# Changing a minibinder against a CBM-cenC domain-containing protein

The target was the CBM-cenC domain-containing protein from Flammeovirga yaeyamensis.

Target sequence: MGDWETTGKVKLMTKKGSFDGQNHIKLSPNSEATISKTIKLKPNTTYILSAYARLPNSDGKTIYENGWLGVKNYGAGQQPIIKYFKNDWYRQSILFTTGSNANKTLVYFTNKWKKHEVRVDHFELIESPSLKDSSI

Starting binder sequence: MSRRKRRPMTEKQLIRAAAELLIAQQNGRDNGGLLPKAEQVFENIIDELLEYSDDFDEILEKLDAEIKRRGEKADFSMARKYYRRKKRQ

Co-folded model of the target and the binder:
């Protein structure tokens, strides 16, 4: 994971509170904390981007703009995101299809919440069959 | 395994992708169902898995093993619903 870029207050957390007893990433509130990586992906290819995350001290019901997993610069116009809101670890995924130029695809997790931190672990990116005849 | 056409994903890759979408669909339901195209992609993956094996129960066993390997649980109702629909045409 040494190739990940960070902005805002991002901290590597050790063992305690990690999903699998290893390290995880803490994204502090009120800093627009983001961890990201630029990846060269195949063109016209469908991918699934996944991560575990939790919001400690969340009520588990209401989430406004706490934190989300996202992808952009994959050669298509959409910037898909998926928001996290539970105070327990759970996995979510984004499905996206690259366009003709995905050489600088950006995968990222950001926390824009003012008051709550987000903890993130186990980023995965895997290839998937695409939608038949569907693109964009 | 295959490098030639970059077309057929291996069975293992397909199982990983299908397992991921099952987990995501369940969690998306809790999140308000934010993956509207995921069901269609999942169905396409099942179709490709059926080209490797025509035994649907075997496919579910492989999916269950992969999901358990990740420490997760998932509901197979989406897969079974699709398979029933596919058999009826």
């Amino acid at each position: 994971m040494g190739d990940w870029e960070t902005t805002g207050k991002v901290k590597l957390m050790t063992k305690k509170g990690s999903f699998d007893g290893q390290n995880h990433i803490k994204l502090s509130p009120n800093s627009e904390a983001t961890i990201s990586k630029t990846i060269k992906l195949k063109p016209n290819t469908t991918y699934i981007l996944s991560a575990y995350a939790r919001l400690p001290n969340s009520d588990g019901k209401t989430i406004y703009e706490n934190g989300w997993l996202g992808v952009k610069n994959y050669g298509a116009g959409q910037q898909p995101i998926i928001k996290y809101f539970k105070n327990d670890w759970y996995r979510q995924s984004i499905l996206f299809t690259t366009g003709s130029n995905a050489n600088k695809t950006l995968v990222y997790f950001t926390n824009k919440w003012k008051k709550h931190e987000v903890r993130v672990d186990h980023f995965e990116l895997i290839e998937s069959p695409s939608l038949k005849d569907s693109s964009i | 395994m295959s490098r030639r056409k970059r077309r057929p994903m291996t069975e293992k890759q397909l199982i990983r992708a299908a397992a991921e979408l099952l987990i995501a669909q369940q969690n998306g339901r809790d999140n308000g169902g934010l993956l509207p195209k995921a069901e269609q992609v999942f169905e396409n993956i099942i179709d490709e898995l059926l080209e490797y094996s025509d035994d649907f129960d075997e496919i579910l066993e492989k999916l269950d093993a992969e999901i358990k390997r990740r420490g997760e649980k998932a509901d197979f109702s989406m897969a079974r619903k699709y398979y029933r629909r596919k058999k009826r045409q």

Every structure and binding outcome described here was computed, and none was measured.

## Step 1. R70K

R70K versus the starting design: stronger predicted binding. In the binder's third helix, R70 had lain near the target's R91, a like charge. Lysine remained near R91 but added a salt bridge to target E124 and a backbone hydrogen bond with target Y52. These gains apparently outweighed the loss of a hydrogen bond between binder E20 and target S93. This variant became the reference, the best design so far.

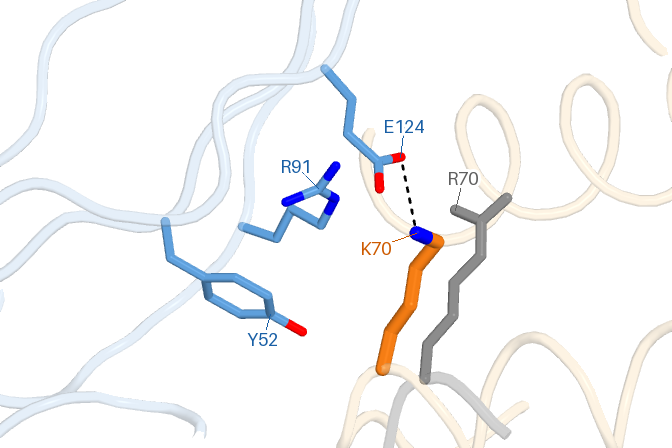
R70K with target Y52, R91 and E124, showing the old side chain in gray, the new one in orange and target residues in blue. In every panel, a dashed line is a polar contact in that particular model; the discussion ignores those that don't recur across predictions.

## Step 2. L34P/V41P

Relative to the reference, L34P/V41P seemed in the model to disfavor complex formation. V41, in the binder's second helix, had rested against target L95 and L131, whereas proline reached only L95. The binder shifted, and its loop residue 34 went from grazing target L95 to grazing I82 and K83. Proline lacks a backbone NH and may have distorted the helix, although neither change was tested alone. Both were dropped.

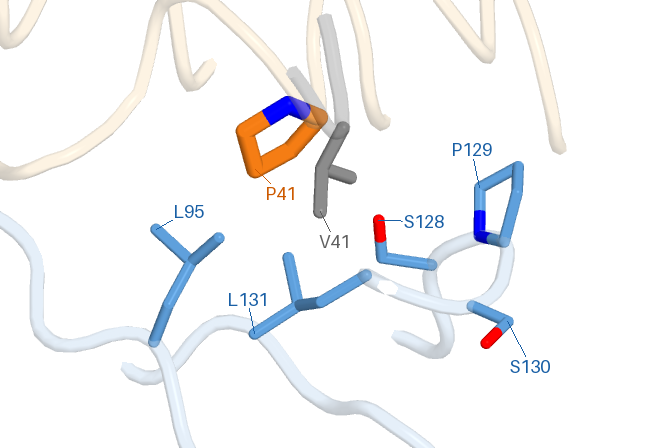
V41P with target L95, P129 and L131.

## Step 3. A24P/N27Q/L34Y/D47Y

With A24P/N27Q/L34Y/D47Y, predicted affinity decreased. The binder adopted a different pose, with P24, Y34 and Y47 against target I82, Q78 and L131, respectively. In its first helix, N27 had touched target Y90 and hydrogen-bonded to the backbone of R91, but glutamine found no lasting partner. That loss, or the proline in the same helix, may have dislodged the binder. The reference was retained.

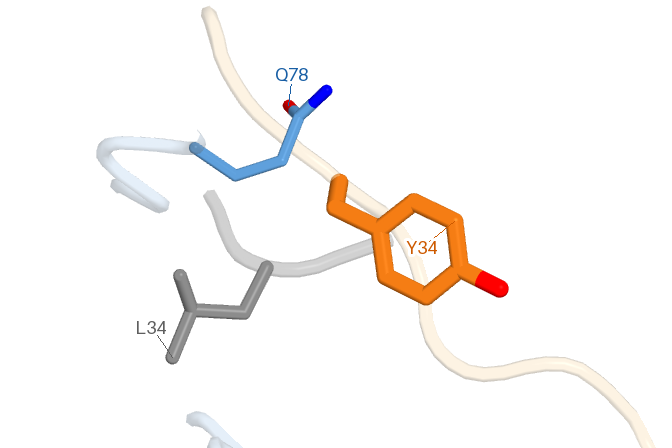
L34Y with target Q78, the old binder superimposed on the new pose.

## Step 4. Q40L

Relative to the reference, Q40L did not appreciably alter the modelled association. Glutamine and leucine both leaned on target L131 from the binder's second helix, so a more hydrophobic side chain seemed to offer no advantage there. Q40 was kept.

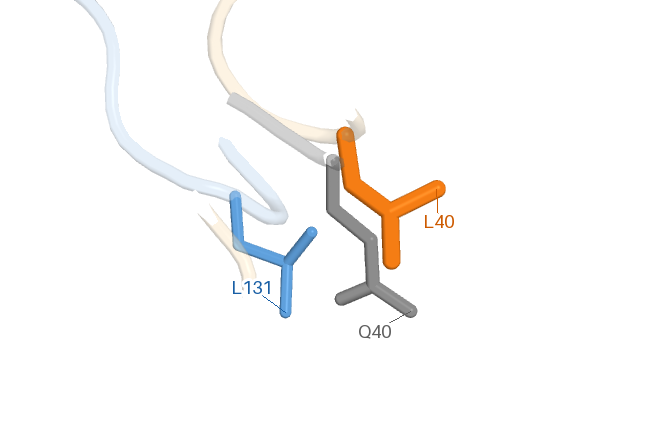
Q40L with target L131.

## Step 5. A17V

The A17V variant was predicted to bind the target worse. Alanine in the binder's first helix sat against target S128. Valine touched P129 as well, and binder E20 regained its hydrogen bond to target S93. These additions did not explain the decline, but a β-branched side chain may have crowded the site or suited the helix poorly. A17 was kept.

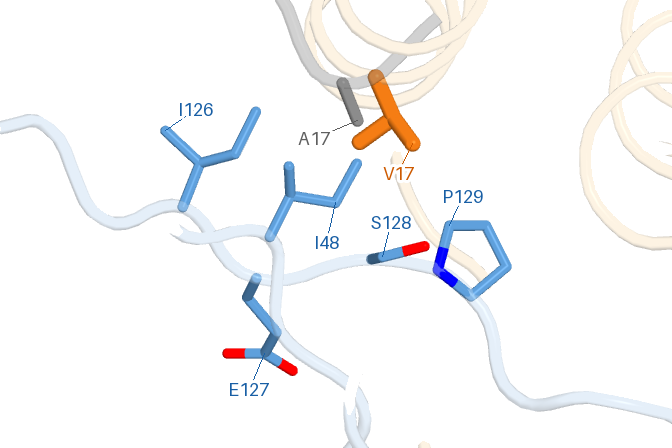
A17V with target I48, I126, S128 and P129.

## Step 6. A17G/E20K

For A17G/E20K, binding was expected to be far weaker than the reference's. No reliable complex emerged. In the binder's first helix, E20 had formed a salt bridge with target R91, hydrogen-bonded to S50 and lain against I48 and I126. Lysine would probably repel R91, while glycine would remove the methyl group that met target S128 and loosen the helix. Either could have contributed, and both were discarded.

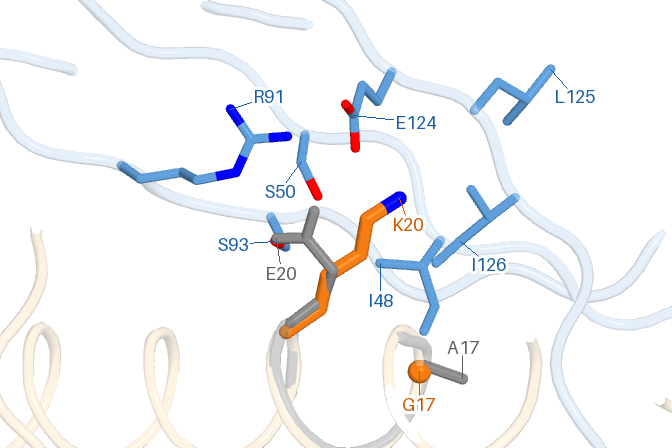
A17G/E20K laid onto the earlier design's pose, with target I48, S50, R91 and I126.

## Step 7. I45F

I45F versus the reference: much weaker predicted binding. Isoleucine in the binder's second helix had fitted against target P129, but with phenylalanine the model could not place the binder with confidence. Both residues are hydrophobic, so the ring's size or shape was the likely difficulty. I45 stayed.

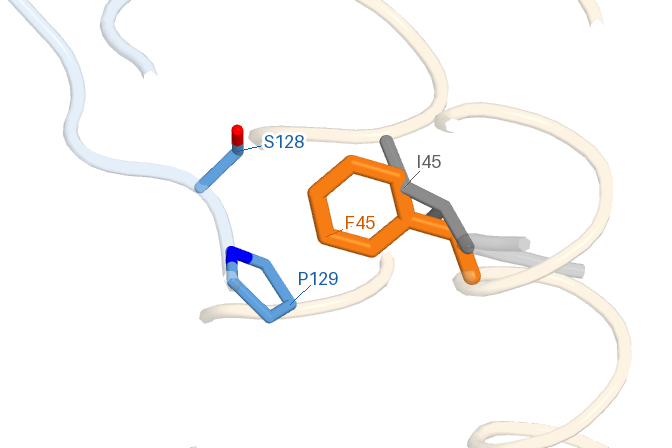
I45F with target S128 and P129.

## Step 8. I23D

Relative to the reference, I23D appeared in the prediction to strongly disfavor complex formation. I23, in the binder's first helix, had lain against target R91. Aspartate only brushed R91 and Y52, forming no salt bridge, and binder K70 lost its hydrogen bond with Y52. Arginine has a long nonpolar stem, and covering it may have mattered more here than offering an opposite charge. The change was rejected.

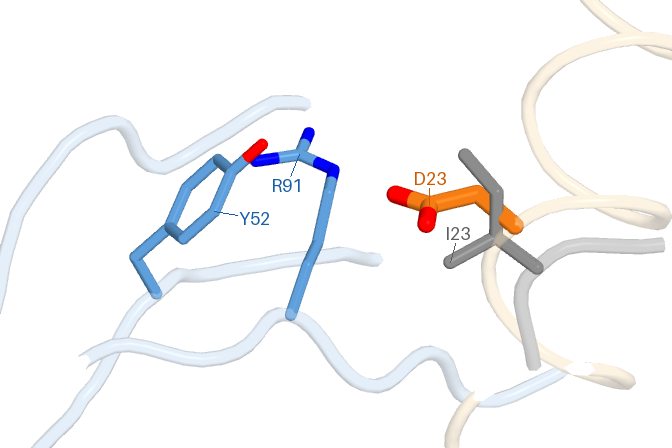
I23D with target Y52 and R91.

## Step 9. A17K/E20D

With A17K/E20D, expected affinity fell sharply. The binding position became uncertain. At binder position 20, aspartate preserved the charge but may have been too short to reach target R91 and S50. At position 17, lysine introduced a long side chain where alanine had nestled against target S128. Their effects could not be separated, and the reference stood.

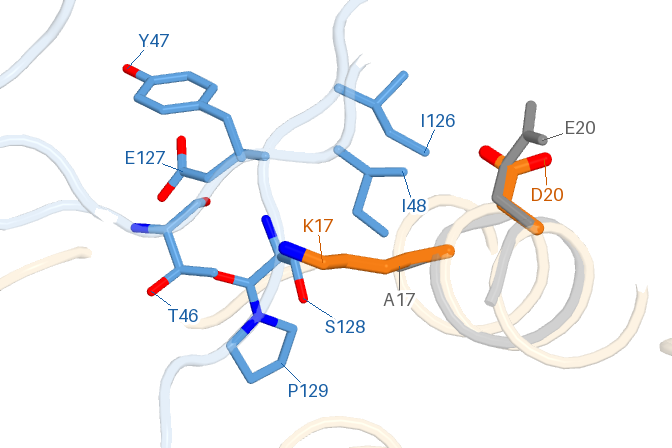
A17K/E20D laid onto the earlier design's pose, with target I48, I126, S128 and P129.

## Step 10. Q26Y/K37E

Relative to the reference, Q26Y/K37E strengthened the predicted association. In the binder's second helix, K37 had only skimmed target L95 and L131, whereas glutamate settled against L131. Binder position 26, in the first helix, had no persistent target contact before or after. Elsewhere, binder E20 recovered its hydrogen bond to target S93, and binder E72 came against target R91. A closer overall fit may have helped, though neither change could be credited alone. This variant became the reference.

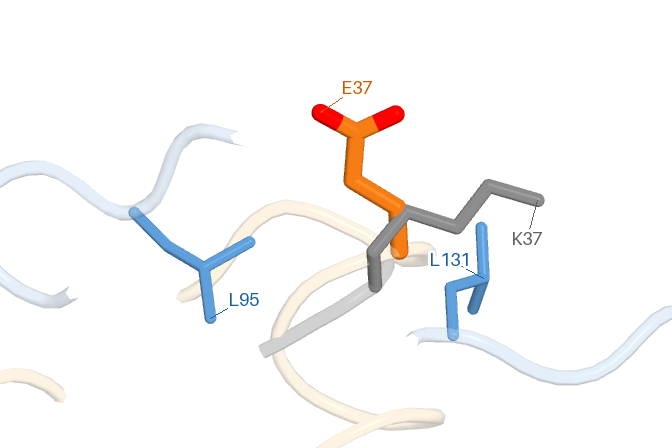
K37E with target L95 and L131.

## Step 11. N27H/E37Q

The N27H/E37Q variant was predicted to bind far worse. Binder N27 had hydrogen-bonded with target Y90 and R91 through backbone groups, while histidine merely rested against R91. Binder A17 also lost contact with target S128, and binder E20 with target I48 and S93. Since Q37 still touched target L131, the histidine was the likelier cause, but this was not isolated. Neither change was kept.

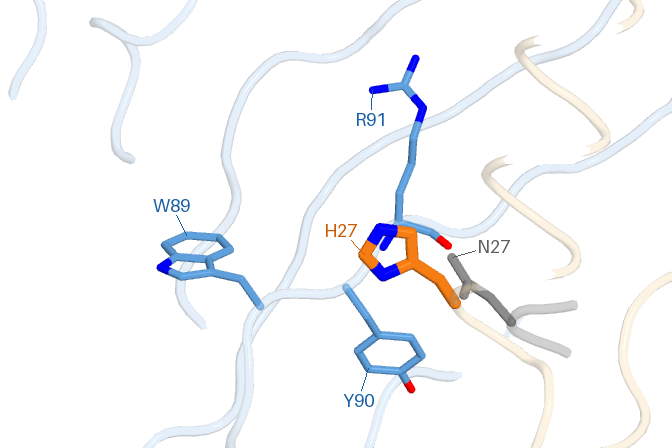
N27H with target W89, Y90 and R91.

## Step 12. L14V/D30E

For L14V/D30E, binding was expected to be stronger than the reference's. Valine in the binder's first helix met target P129, as leucine had. Binder loop residue 30 held no stable contact as either aspartate or glutamate. The contacts therefore left the gain unexplained. Both changes passed into the new reference.

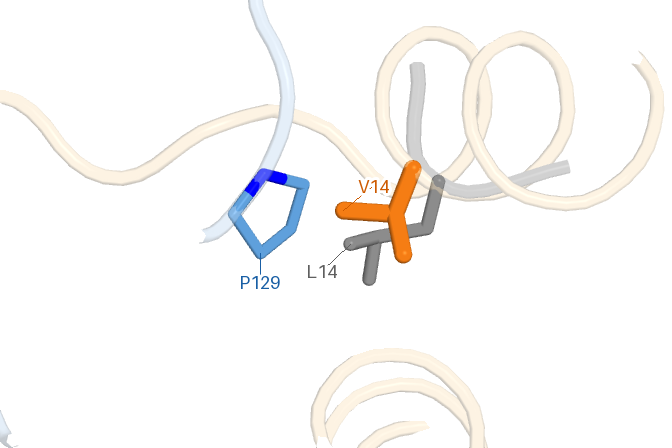
L14V with target P129.

## Step 13. E39R/I46V/K62R/K70E

E39R/I46V/K62R/K70E versus the reference: stronger predicted binding. Of these binder positions, only 70 consistently met the target. Lysine had paired with target E124 while lying near the like-charged R91. Glutamate reversed the arrangement, pairing with R91 while lying near E124. Binder I23 and A38 gained contact with target R91 and L95, respectively, although binder E20 lost its hydrogen bond to target S50.

R91 may have been the more useful charge partner, but the other changes could also have contributed, perhaps through the binder's fold. All were carried forward as the reference.

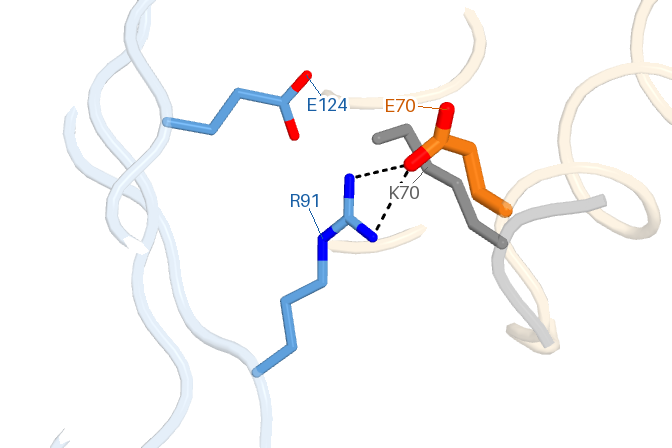
K70E with target R91 and E124.

## Step 14. R16E/N27Q/R29E/N44Q

Relative to the reference, R16E/N27Q/R29E/N44Q seemed in the model to greatly disfavor complex formation. No dependable pose was found. R16, in the binder's first helix, had formed a salt bridge with target E124 and touched I126, so glutamate would face a like charge. Lengthening binder N27 probably disturbed its hydrogen bonds with target Y90 and R91. Binder R29 and N44 had made only glancing contacts, making them less obvious causes. The whole set was discarded.

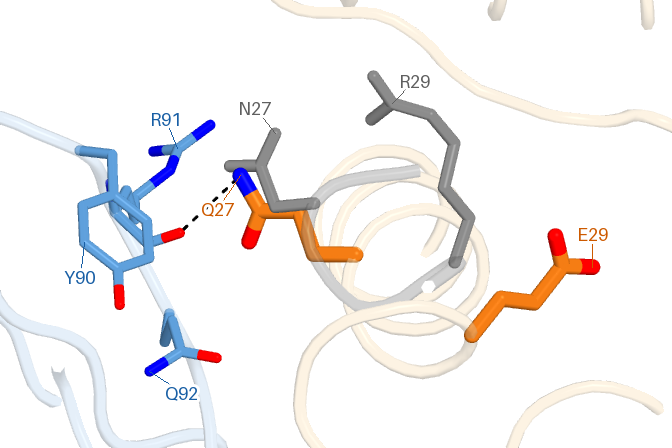
N27Q/R29E with target Y90, R91 and Q92.

## Step 15. E72Q

With E72Q, predicted affinity decreased. E72, in a binder loop, had hydrogen-bonded to target Y52 and lain against both Y52 and R91. Glutamine kept the hydrogen bond and the R91 contact but no longer fitted closely against Y52. Because the two side chains are similar in size, the result suggested that negative charge near R91 helped even without a salt bridge. E72 was retained.

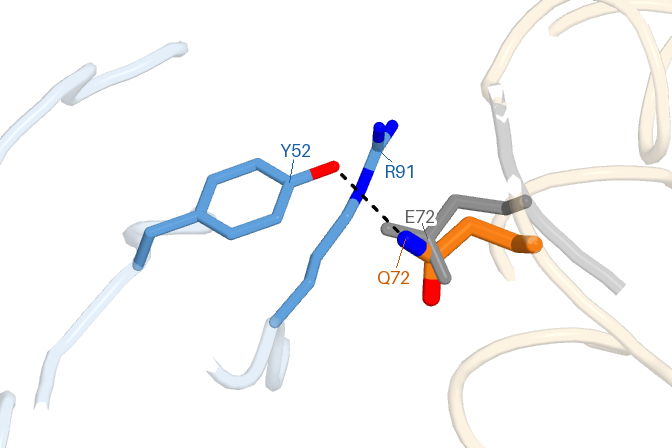
E72Q with target Y52 and R91.

## Step 16. E72K

Relative to the reference, E72K greatly weakened the computed association. Lysine gave up the loop's contacts with target Y52 and R91 and only grazed Y90. Binder E70 picked up a hydrogen bond to Y52, and binder E20 one to target S50, but these did not compensate. Repulsion from R91 would explain why a positive residue fared worse than a neutral one. The reference was unchanged.

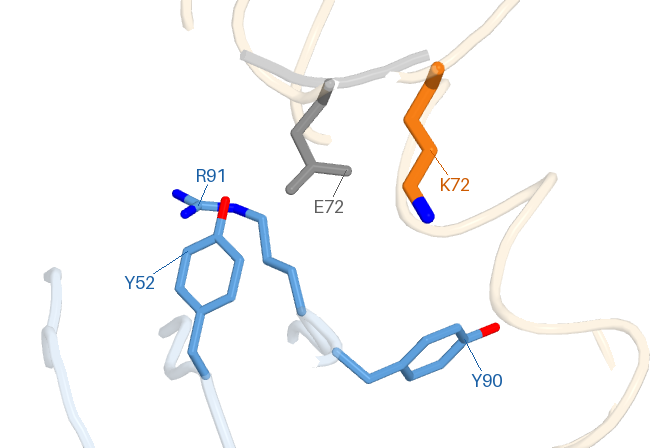
E72K with target Y52, Y90 and R91.

## Step 17. N27F/N31Y

The N27F/N31Y variant was expected to bind much worse. The prediction gave no trustworthy arrangement of the two proteins. Phenylalanine could not reproduce the side-chain hydrogen bonding of binder N27 at the target's R91 backbone. Tyrosine added bulk in the binder loop, where N31 had lightly touched target F85. Either ring might have obstructed the fit, and both were dropped.

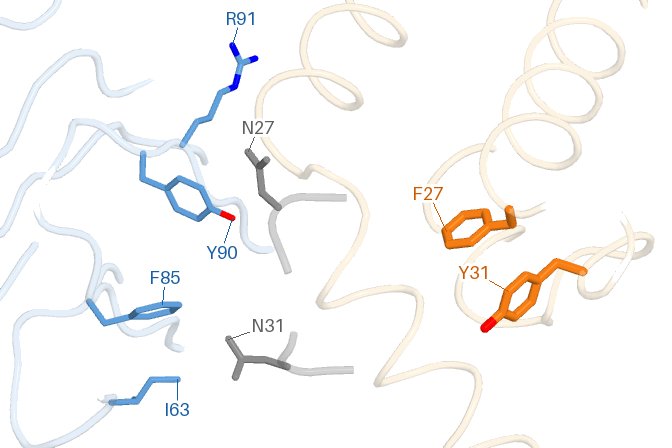
N27F/N31Y laid onto the earlier design's pose, with target F85, Y90 and R91.

## Step 18. E51D/E72R

For E51D/E72R, binding was expected to be far weaker than the reference's. Binder R72 lost the hydrogen bond to target Y52 and scarcely reached R91. Binder V14 also parted from target P129, and binder N27 from target Y90. Position 51, in the binder's second helix, had no sustained target contact with either residue. Together with step 16, this pointed to the positive charge at 72 as the probable cause. The variant was rejected.

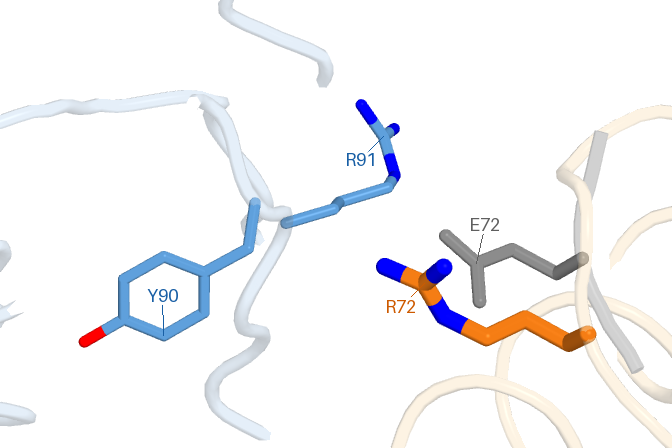
E72R with target Y90 and R91, the old binder superimposed on the new pose.

## The final design

The best design was the one from step 13. It differed from the start by L14V/Q26Y/D30E/K37E/E39R/I46V/K62R/R70E and was predicted to bind far better, with a confidently modelled interface.

Final binder sequence: MSRRKRRPMTEKQVIRAAAELLIAQYNGRENGGLLPEARQVFENIVDELLEYSDDFDEILERLDAEIKREGEKADFSMARKYYRRKKRQ

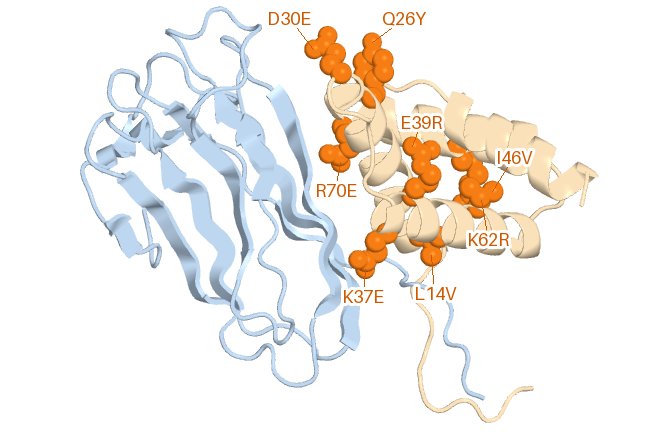
The final complex, with the target in pale blue, the binder in pale orange and side chains that differ from the start as orange spheres.

## What the predictions favored

The predictions favored a binder that surrounded target R91 with complementary groups. Binder E20 and E70 supplied salt bridges, I23 offered a nonpolar surface, and N27 hydrogen-bonded to the backbone. Binder E72 lay against R91 and bonded to target Y52, while binder R16 paired with target E124. Every variant that replaced E20 or N27 fared worse, although each also carried other changes.

Around the target's S128–L131 loop and L95, the predictions favored compact aliphatic residues: A17 against S128, V14 and I45 against P129, and V41 against L95 and L131. Binder position 40 accepted either glutamine or leucine.

The clearest things to avoid were extra bulk at binder positions 17 and 45, aspartate at 23, and a neutral or, worse, positive replacement for E72. Prolines within the binding helices and a charge reversal at 16 also looked unfavorable, though they were tested only in combination with other changes.